# Side-chain swaps in a nanobody against a Herbaspirillum HPt domain protein

The target is an HPt domain-containing protein from Herbaspirillum, possibly a single domain of it: MNDNQYQHINPEPLLEAMGGDAAACRHMFGTFAQSAPATFGRLEDAIKADDAQQVKREAHSLKSMTALVGAGPLTDMLKAIEQQSRAEPPQSAQPQLPELKKLFAAVAGEVRHYVEQVGVPH

The starting binder is a nanobody (VHH): QVQLVESGGGMVQPGGSLRLSCAASGFTFDDYIDSWVRRAPGKGPEWVSDINPIMNSIWYADSVKGRFTISRDNAKNTLYLQMNSLKPEDTALYYCARLPFDSEGIQVHWGQGTQVTVSS

Modelled complex:
Amino acid sequence: MNDNQYQHINPEPLLEAMGGDAAACRHMFGTFAQSAPATFGRLEDAIKADDAQQVKREAHSLKSMTALVGAGPLTDMLKAIEQQSRAEPPQSAQPQLPELKKLFAAVAGEVRHYVEQVGVPH
Amino acid sequence: QVQLVESGGGMVQPGGSLRLSCAASGFTFDDYIDSWVRRAPGKGPEWVSDINPIMNSIWYADSVKGRFTISRDNAKNTLYLQMNSLKPEDTALYYCARLPFDSEGIQVHWGQGTQVTVSS
Repeated sequence: MNDNQYQHINPEPLLEAMGGDAAACRHMFGTFAQSAPATFGRLEDAIKADDAQQVKREAHSLKSMTALVGAGPLTDMLKAIEQQSRAEPPQSAQPQLPELKKLFAAVAGEVRHYVEQVGVPH
Repeated sequence: QVQLVESGGGMVQPGGSLRLSCAASGFTFDDYIDSWVRRAPGKGPEWVSDINPIMNSIWYADSVKGRFTISRDNAKNTLYLQMNSLKPEDTALYYCARLPFDSEGIQVHWGQGTQVTVSS
């Protein structure tokens, strides 16, 4: 069985779910690359502003994207941030922002590598 | 019990049009990607279009771009594929597929398919 070569993403569950359609799987990872950076930017801004409603919305959206690419630890962090935004009073996610940025950058880099490497150049 | 049921397939001459429908039932109001997937004779699955309401994005495979249009009617819980300028290579069994985000892991739900045949 081919081992997952990535530290922060895992393409195998989605590829398997899609019946081995590598082009479709690459498309899904490409969608992350196209949309996730803007969503992350809005999440970062919302965290800095302690805007709990916006943090909830952006964390939920980004969490769905990170789940598709198999980014487990990042997905778990986004779940926690979403839960913090719902607390009474809301708990700020500013303490998590440095690690969140680091994990997102690592995931985004690996997604870009996957899209460019597996079977089809850009 | 969750169910996806396709309809609207048939025989059509090259250059013709068809509109496929996929009625979804038994699903809760979860976030999901809806897709149209086709299987041509003797071939594996080919994803032809996706609609993702979370990312507000629509995607088409290059082979159908400009000719096919995906849409959803949330009130009717129905997915559509408008197929224009049909070609013989579009001949396939067309499935709708639903990928819920709220489930642990990734699980694709499939319909049973509707046949599209494009021939002179």

The site lies on the target's helices. It combines hydrophobic residues, including P13, L14, A17, M18, M28, M65 and L68, with polar ones such as H27, T31, S35, H60 and S64. The starting nanobody meets it with all three binding loops (CDR1, CDR2 and CDR3) and with framework residue W47.

Residues are numbered sequentially along each chain, not by an antibody scheme. Every swap is in the binder, and each mutant is built on and compared with the template, the best design so far. All structures and outcomes here come from a computational model, so they are plausible predictions that no experiment has checked.

Mutant 1. S57G removes a CDR2 side chain that only grazes target T31. Predicted binding is unchanged, and the starting design remains the template. The glycine makes no lasting contact, which suggests that the serine's light touch is worth little in this pose.

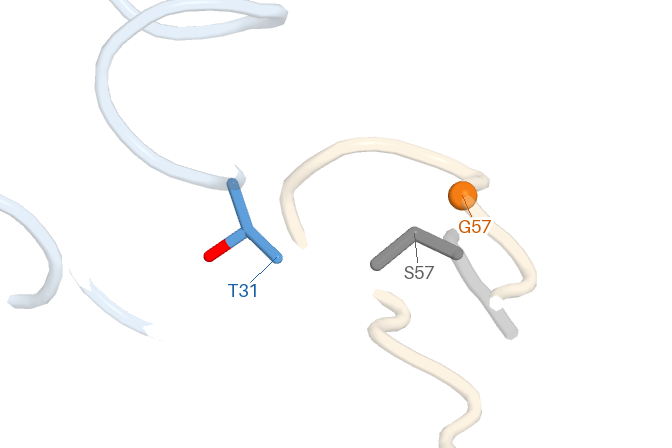
S57G beside target T31, with the old side chain in gray, the new one in orange and target residues in blue. Here and below, any dashes link polar atoms that lie close in one sampled model; the text goes by what most predictions agree on, which may be fewer bonds.

Mutant 2. D50E lengthens a CDR2 acid that hydrogen-bonds to target H27, while I106L reshapes a CDR3 residue resting on target P13 and L14. The pair is expected to hurt. The model cannot place this mutant reliably, so there are no new contacts to read. Both swaps preserve chemical character, so reach or branching probably matters at one or both positions.

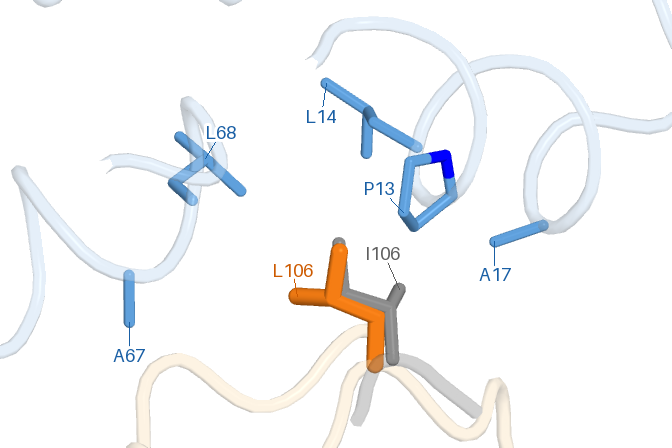
I106L with target P13, L14, A17, A67 and L68.

Mutant 3. D31L puts a hydrophobic side chain in CDR1, where aspartate hydrogen-bonds to target H60. Predicted affinity holds about level, and the swap is not kept. Leucine merely brushes target H60 and S64. The lost bond apparently adds little here, as is common when water can satisfy the same polar groups.

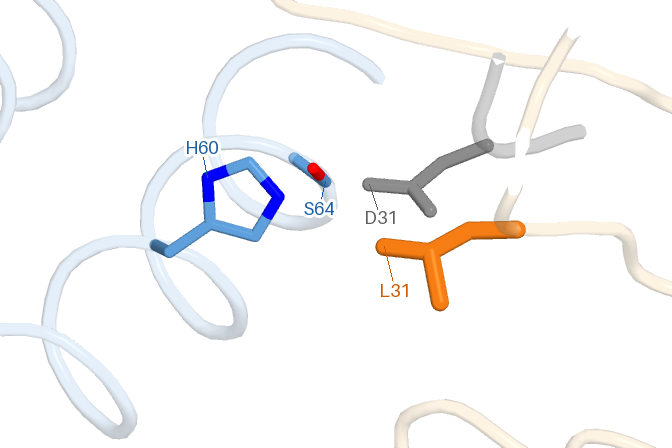
D31L with target H60 and S64.

Mutant 4. P53G replaces a CDR2 proline that has no stable contact with the target. Predicted affinity rises sharply, and this mutant becomes the template. Glycine makes no stable contact either, but binder S57 now hydrogen-bonds to target S35, and binder V108 settles against target M18. Proline restricts the backbone whereas glycine frees it, so the loop can probably adopt a better-fitting shape.

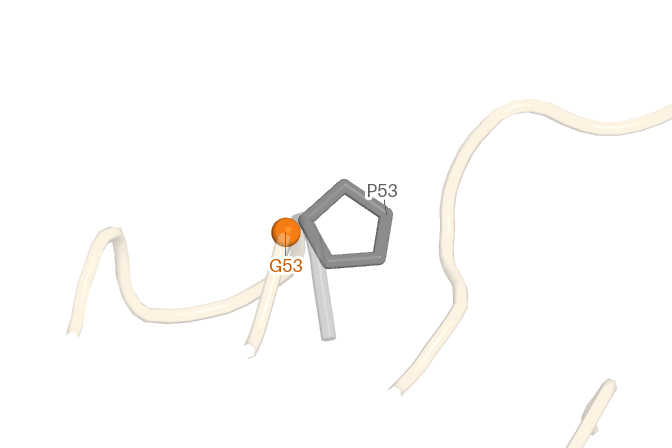
P53G, with no target residue near enough to be drawn.

Mutant 5. I33A, N52F, I54V and S57T are made together. In the template, binder I33 in CDR1 lightly touches target M28, T31 and L68. In CDR2, N52 has no steady partner, I54 lies against target S61 and S64, and S57 bonds to target S35. Predicted binding is greatly improved, and all four swaps are carried forward.

The binder shifts its pose, with F52 lying against target T31, S64, M65 and L68. Binder T57 hydrogen-bonds to target T39 and S61 and leans on M65, while binder A33 and V54 only skim target L68 and H60, respectively. Binder D31 trades its bond to target H60 for a salt bridge with K63. Binder N56 gains packing against target R57 and S61, and binder M55 leaves target S35 and T39. An aromatic ring plausibly suits the methionine and leucine surface, and threonine offers both a hydroxyl for bonding and a methyl for packing, but no single swap can take the credit.

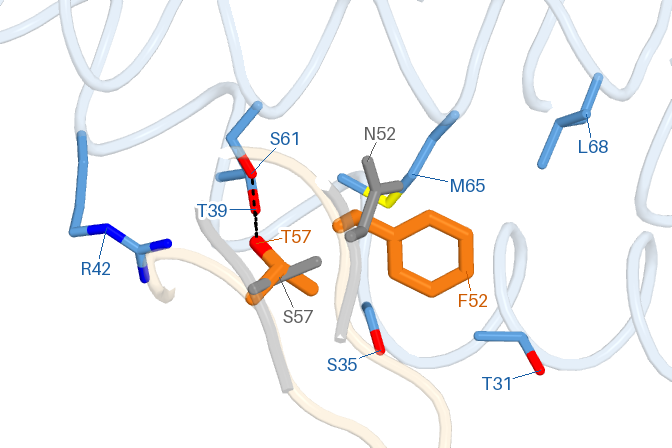
N52F and S57T with target T31, S35, T39, S61, M65 and L68, the old binder laid onto the new pose.

Mutant 6. W59L shrinks a CDR2 tryptophan that covers target H27 and T31 and hydrogen-bonds to Q34. Predicted affinity falls steeply. Leucine keeps only the contact with target T31. Elsewhere, binder F101 gains target L68, but binder N56, L99 and I106 lose their packing on target S61, L68 and P13, respectively. Tryptophan's broad ring and NH donor, both absent from leucine, probably help seat the wider interface.

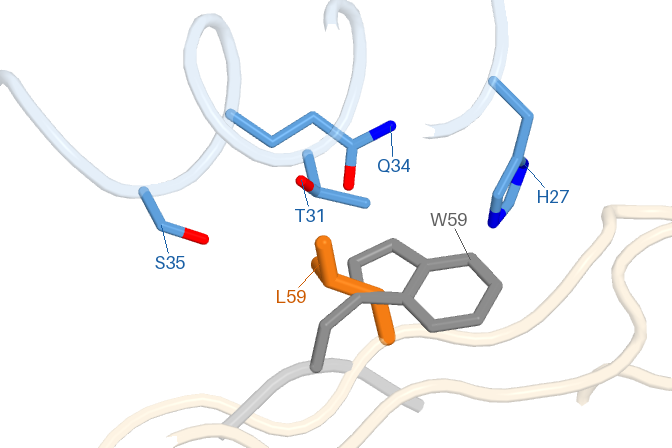
W59L with target H27, T31, Q34 and S35.

Mutant 7. D34E extends a CDR1 residue with no steady target contact. N56G removes a CDR2 side chain that rests on target R57 and S61 and hydrogen-bonds to E58. Together they are expected to hurt badly. No dependable pose emerges, and this mutant alone cannot show which swap is responsible.

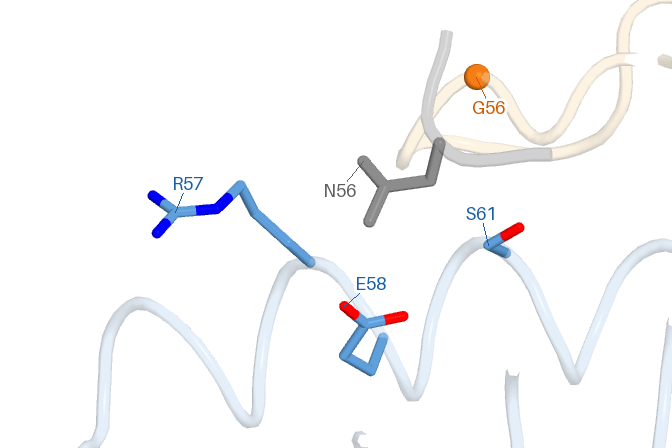
N56G with target R57, E58 and S61, the mutant laid onto the template's pose.

Mutant 8. A33I and T57S restore two starting residues, alongside E104G and Q107E in CDR3. Binder A33 grazes target L68, and binder T57 engages target T39, S61 and M65. Binder E104 has no stable partner, while Q107 just reaches target A17. Predicted binding is much reduced.

The isoleucine presses on target M28 and L68, the serine only skims target S35 and T39, and neither new CDR3 residue holds a contact. Binder D31 gains bonds to target H60 and S64, but binder N56 and L99 lose packing. Extra bulk at 33 or the missing threonine methyl may unsettle the fit, though the CDR3 swaps could also contribute.

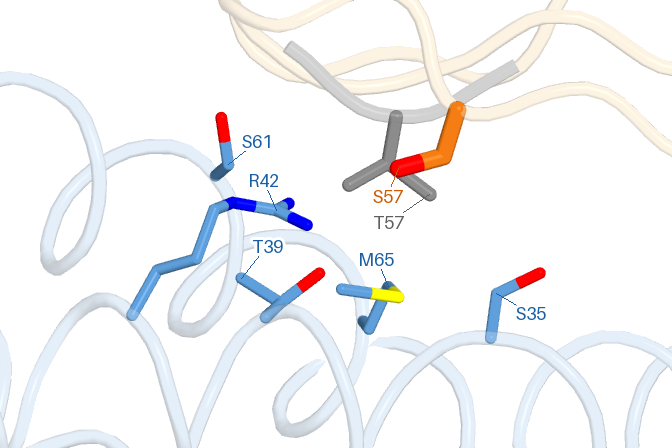
T57S with target S35, T39, R42, S61 and M65.

Mutant 9. A33I and N56G are combined with I106F and V108A. Binder A33 sits at the edge of target L68, and binder N56 meets target R57, E58 and S61. In CDR3, I106 nestles among target P13, L14, A17 and L68, and binder V108 covers target A17 and M18. Predicted affinity falls a long way. The model finds no convincing pose, so crowding at 33 or 106 and lost packing at 108 are only possible explanations.

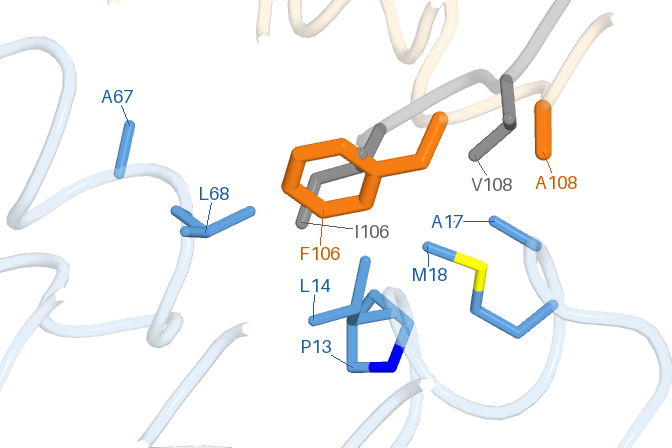
I106F and V108A with target P13, L14, A17, M18, A67 and L68.

Mutant 10. F52N takes away the ring lying on target T31, S64, M65 and L68, and N56G takes away the amide beside target R57, E58 and S61. The result is a large drop in predicted binding, with no trustworthy pose. A small polar asparagine is probably a poor substitute on that largely hydrophobic patch, although its effect is not isolated.

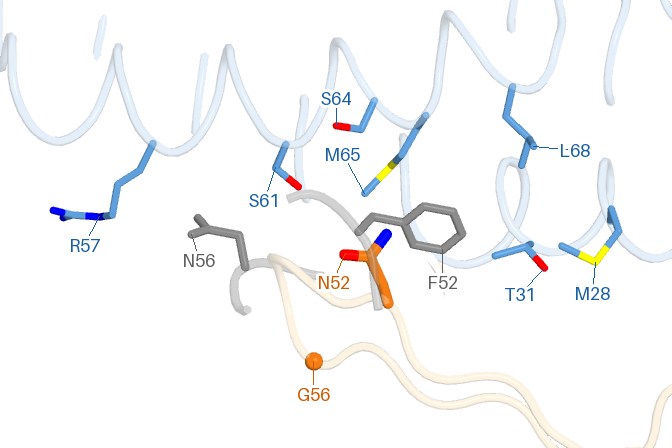
F52N and N56G with target M28, T31, R57, S61, S64, M65 and L68.

Mutant 11. A33L and Q107H alter residues that lightly touch target L68 and A17, respectively. This pair is expected to hurt considerably. Leucine packs against target M28 and L68, while histidine finds no steady partner. Binder F52 loses target L68, and binder N56 loses target R57. Binder D31 gives up its salt bridge for a bond to target H60, and binder M55 gains target S61. A large residue at 33 may compete with binder F52 for the same surface, so a new local contact need not be a net gain.

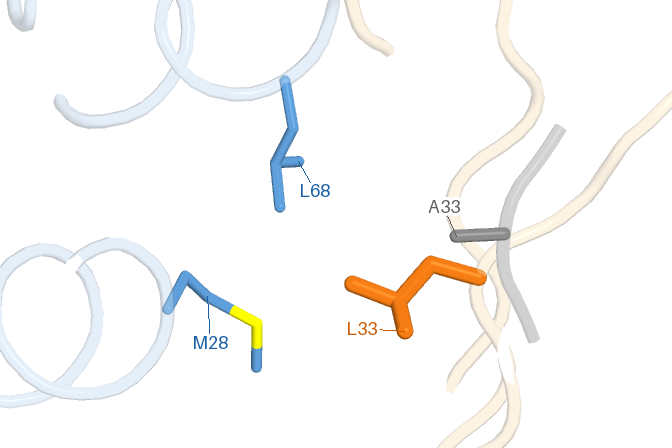
A33L with target M28 and L68.

Mutant 12. The swaps are D31G, A33S, G53Y and W59Y. Binder D31 pairs with target K63, and binder A33 grazes target L68. Binder G53 skims target H60, S61 and S64, and binder W59 engages target H27, T31 and Q34. Predicted binding is strongly reduced.

The pose moves and the salt bridge disappears, leaving binder G31 just touching target S64. Binder S33 and Y53 hold no contacts, and Y59 keeps only target H27. Binder V54, M55 and F101 gain packing, while F52 and N56 lose some. The tyrosine at 53 may distort the loop, but any of the swaps could share the blame.

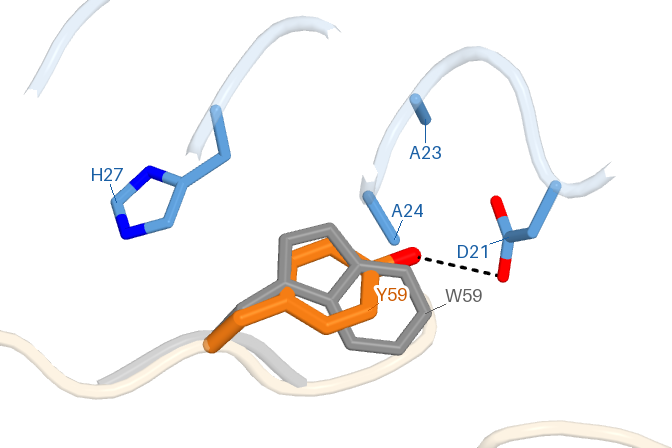
W59Y with target D21, A23, A24 and H27, the old binder laid onto the new pose.

Mutant 13. D34E is now made alone, at a position with no stable target contact. Predicted affinity falls sharply, and the model cannot settle on a pose. Interface contacts do not explain this; perhaps the shorter aspartate supports the nanobody's own structure. This swap could by itself account for the result of mutant 7.

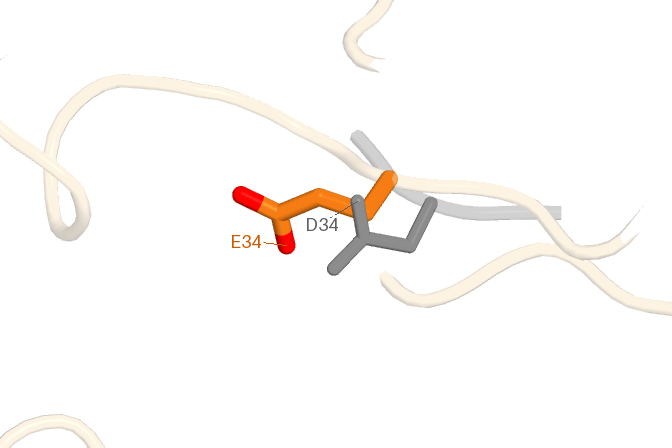
D34E, with no target residue close enough to be shown.

Mutant 14. F29S replaces a CDR1 ring with no steady target contact, and N56G removes the side chain that meets target R57, E58 and S61. Predicted binding is improved, and both swaps enter the template.

Binder S29 makes no lasting contact, and G56 only brushes target S61. However, new backbone hydrogen bonds link binder D30 and V54 to target H60, and binder G53 to target S64. CDR1 and CDR2 seem to settle more closely against this helix. Neither swap is tested alone, but N56G is evidently tolerated here, so its partners may explain the losses in mutants 7, 9 and 10.

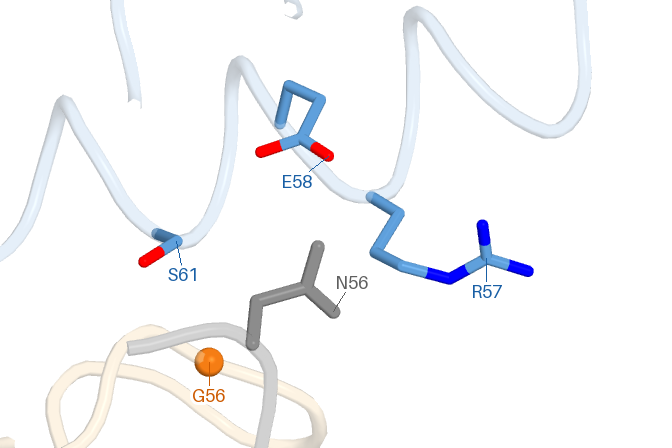
N56G with target R57, E58 and S61.

Mutant 15. G53S adds a side chain to the glycine that has a backbone bond with target S64. F101L replaces a CDR3 ring lying across target K63, S64 and A67. The combination is expected to hurt a great deal. Serine holds no contact, and leucine rests on target S64 and L68.

Binder D31 gains a bond to target S64 but loses its salt bridge, and binder M55 gains target M65. Binder D30 loses its backbone bond to target H60, and binder F52 loses target M28. The loop may need glycine's flexibility at 53, in keeping with mutants 4 and 12, though losing the ring at 101 may matter too.

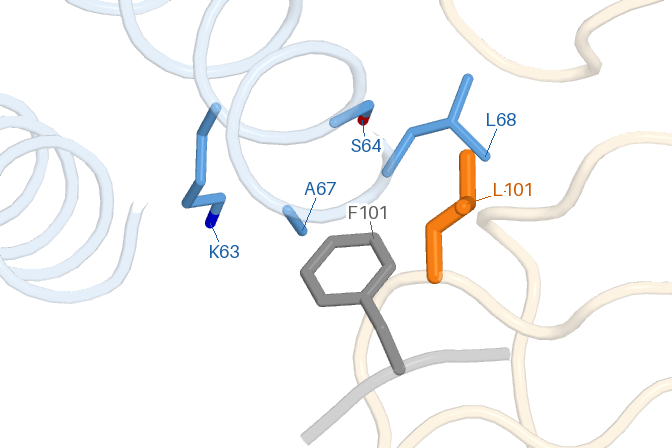
F101L with target K63, S64, A67 and L68.

Mutant 16. F52N and T57S return two CDR2 positions to their starting residues. Binder F52 contacts target M28, T31, M65 and L68 and has a backbone bond with S61. Binder T57 bonds to target T39 and S61 and leans on M65. Predicted affinity drops heavily, and no reliable pose is found. Both swaps strip nonpolar surface from around target M65, which is a likely cause, though their shares cannot be separated.

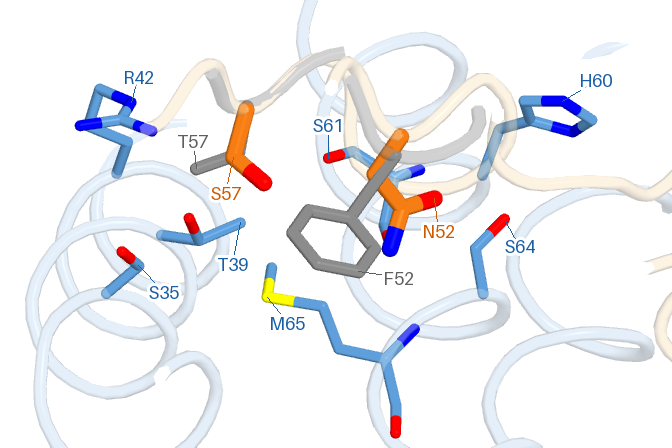
F52N and T57S with target S35, T39, S61, S64 and M65, the mutant laid onto the template's pose.

Mutant 17. Y32R puts a positive charge in CDR1, where tyrosine only grazes target S64. Predicted binding is greatly reduced. Arginine finds no stable partner, and the pose shifts. The salt bridge from binder D31 is lost, as are the backbone bonds from binder D30 and F52 to target H60 and S61. The tyrosine may brace the loop, or a positive charge may be unwelcome near target K63.

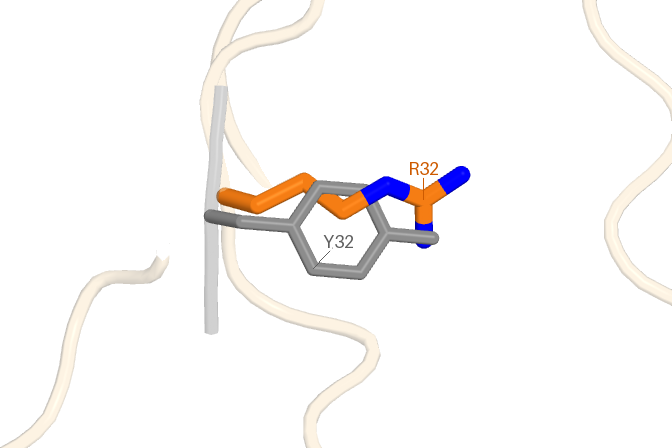
Y32R, with the old binder laid onto the new pose and no target residue near enough to be drawn.

The best design overall is mutant 14, whose predicted binding is greatly improved over the start. It carries F29S, I33A, N52F, P53G, I54V, N56G and S57T.

Its sequence is: QVQLVESGGGMVQPGGSLRLSCAASGFTSDDYADSWVRRAPGKGPEWVSDIFGVMGTIWYADSVKGRFTISRDNAKNTLYLQMNSLKPEDTALYYCARLPFDSEGIQVHWGQGTQVTVSS

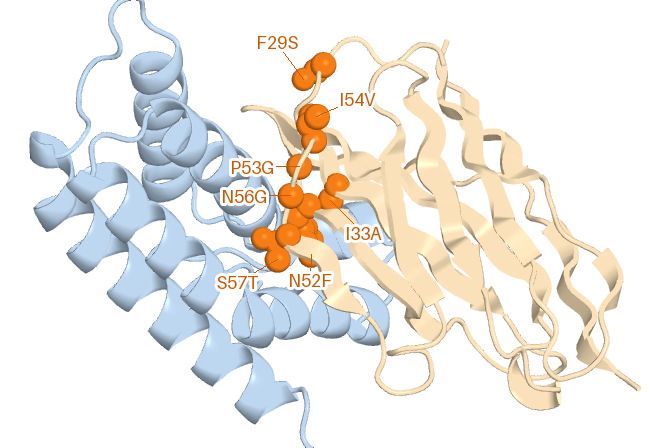
The whole final complex, with the target in pale blue, the binder in pale orange and the side chains that differ from the start as orange spheres.

Against this target, the predictions favor broad hydrophobic cover of the helices. An aromatic F52 in the binder lies over target M28, M65 and L68, assisted by binder L99. The branched binder residues I106 and V108 cover target P13, L14, A17 and M18. Framework W47 rests on target M18, A24, H27 and M28, and binder F101 spans target K63, S64 and A67.

The favored polar contacts come from threonine at binder position 57 to target T39 and S61, tryptophan at 59 to target Q34, and aspartates at 50 and 31 to target H27 and K63. Small residues appear to let the loops fit: glycine at 53, probably alanine at 33, and serine at 29 together with glycine at 56. Of these preferences, G53 and W59 have direct support from single swaps, while the rest are inferred from combined swaps or modelled contacts.

The predictions argue against proline at binder position 53, leucine at 59 and, less directly, bulk at 33 or a small polar residue at 52. They also favor keeping binder Y32 and D34, which hardly meet the target, yet where a single swap can sharply lower predicted affinity.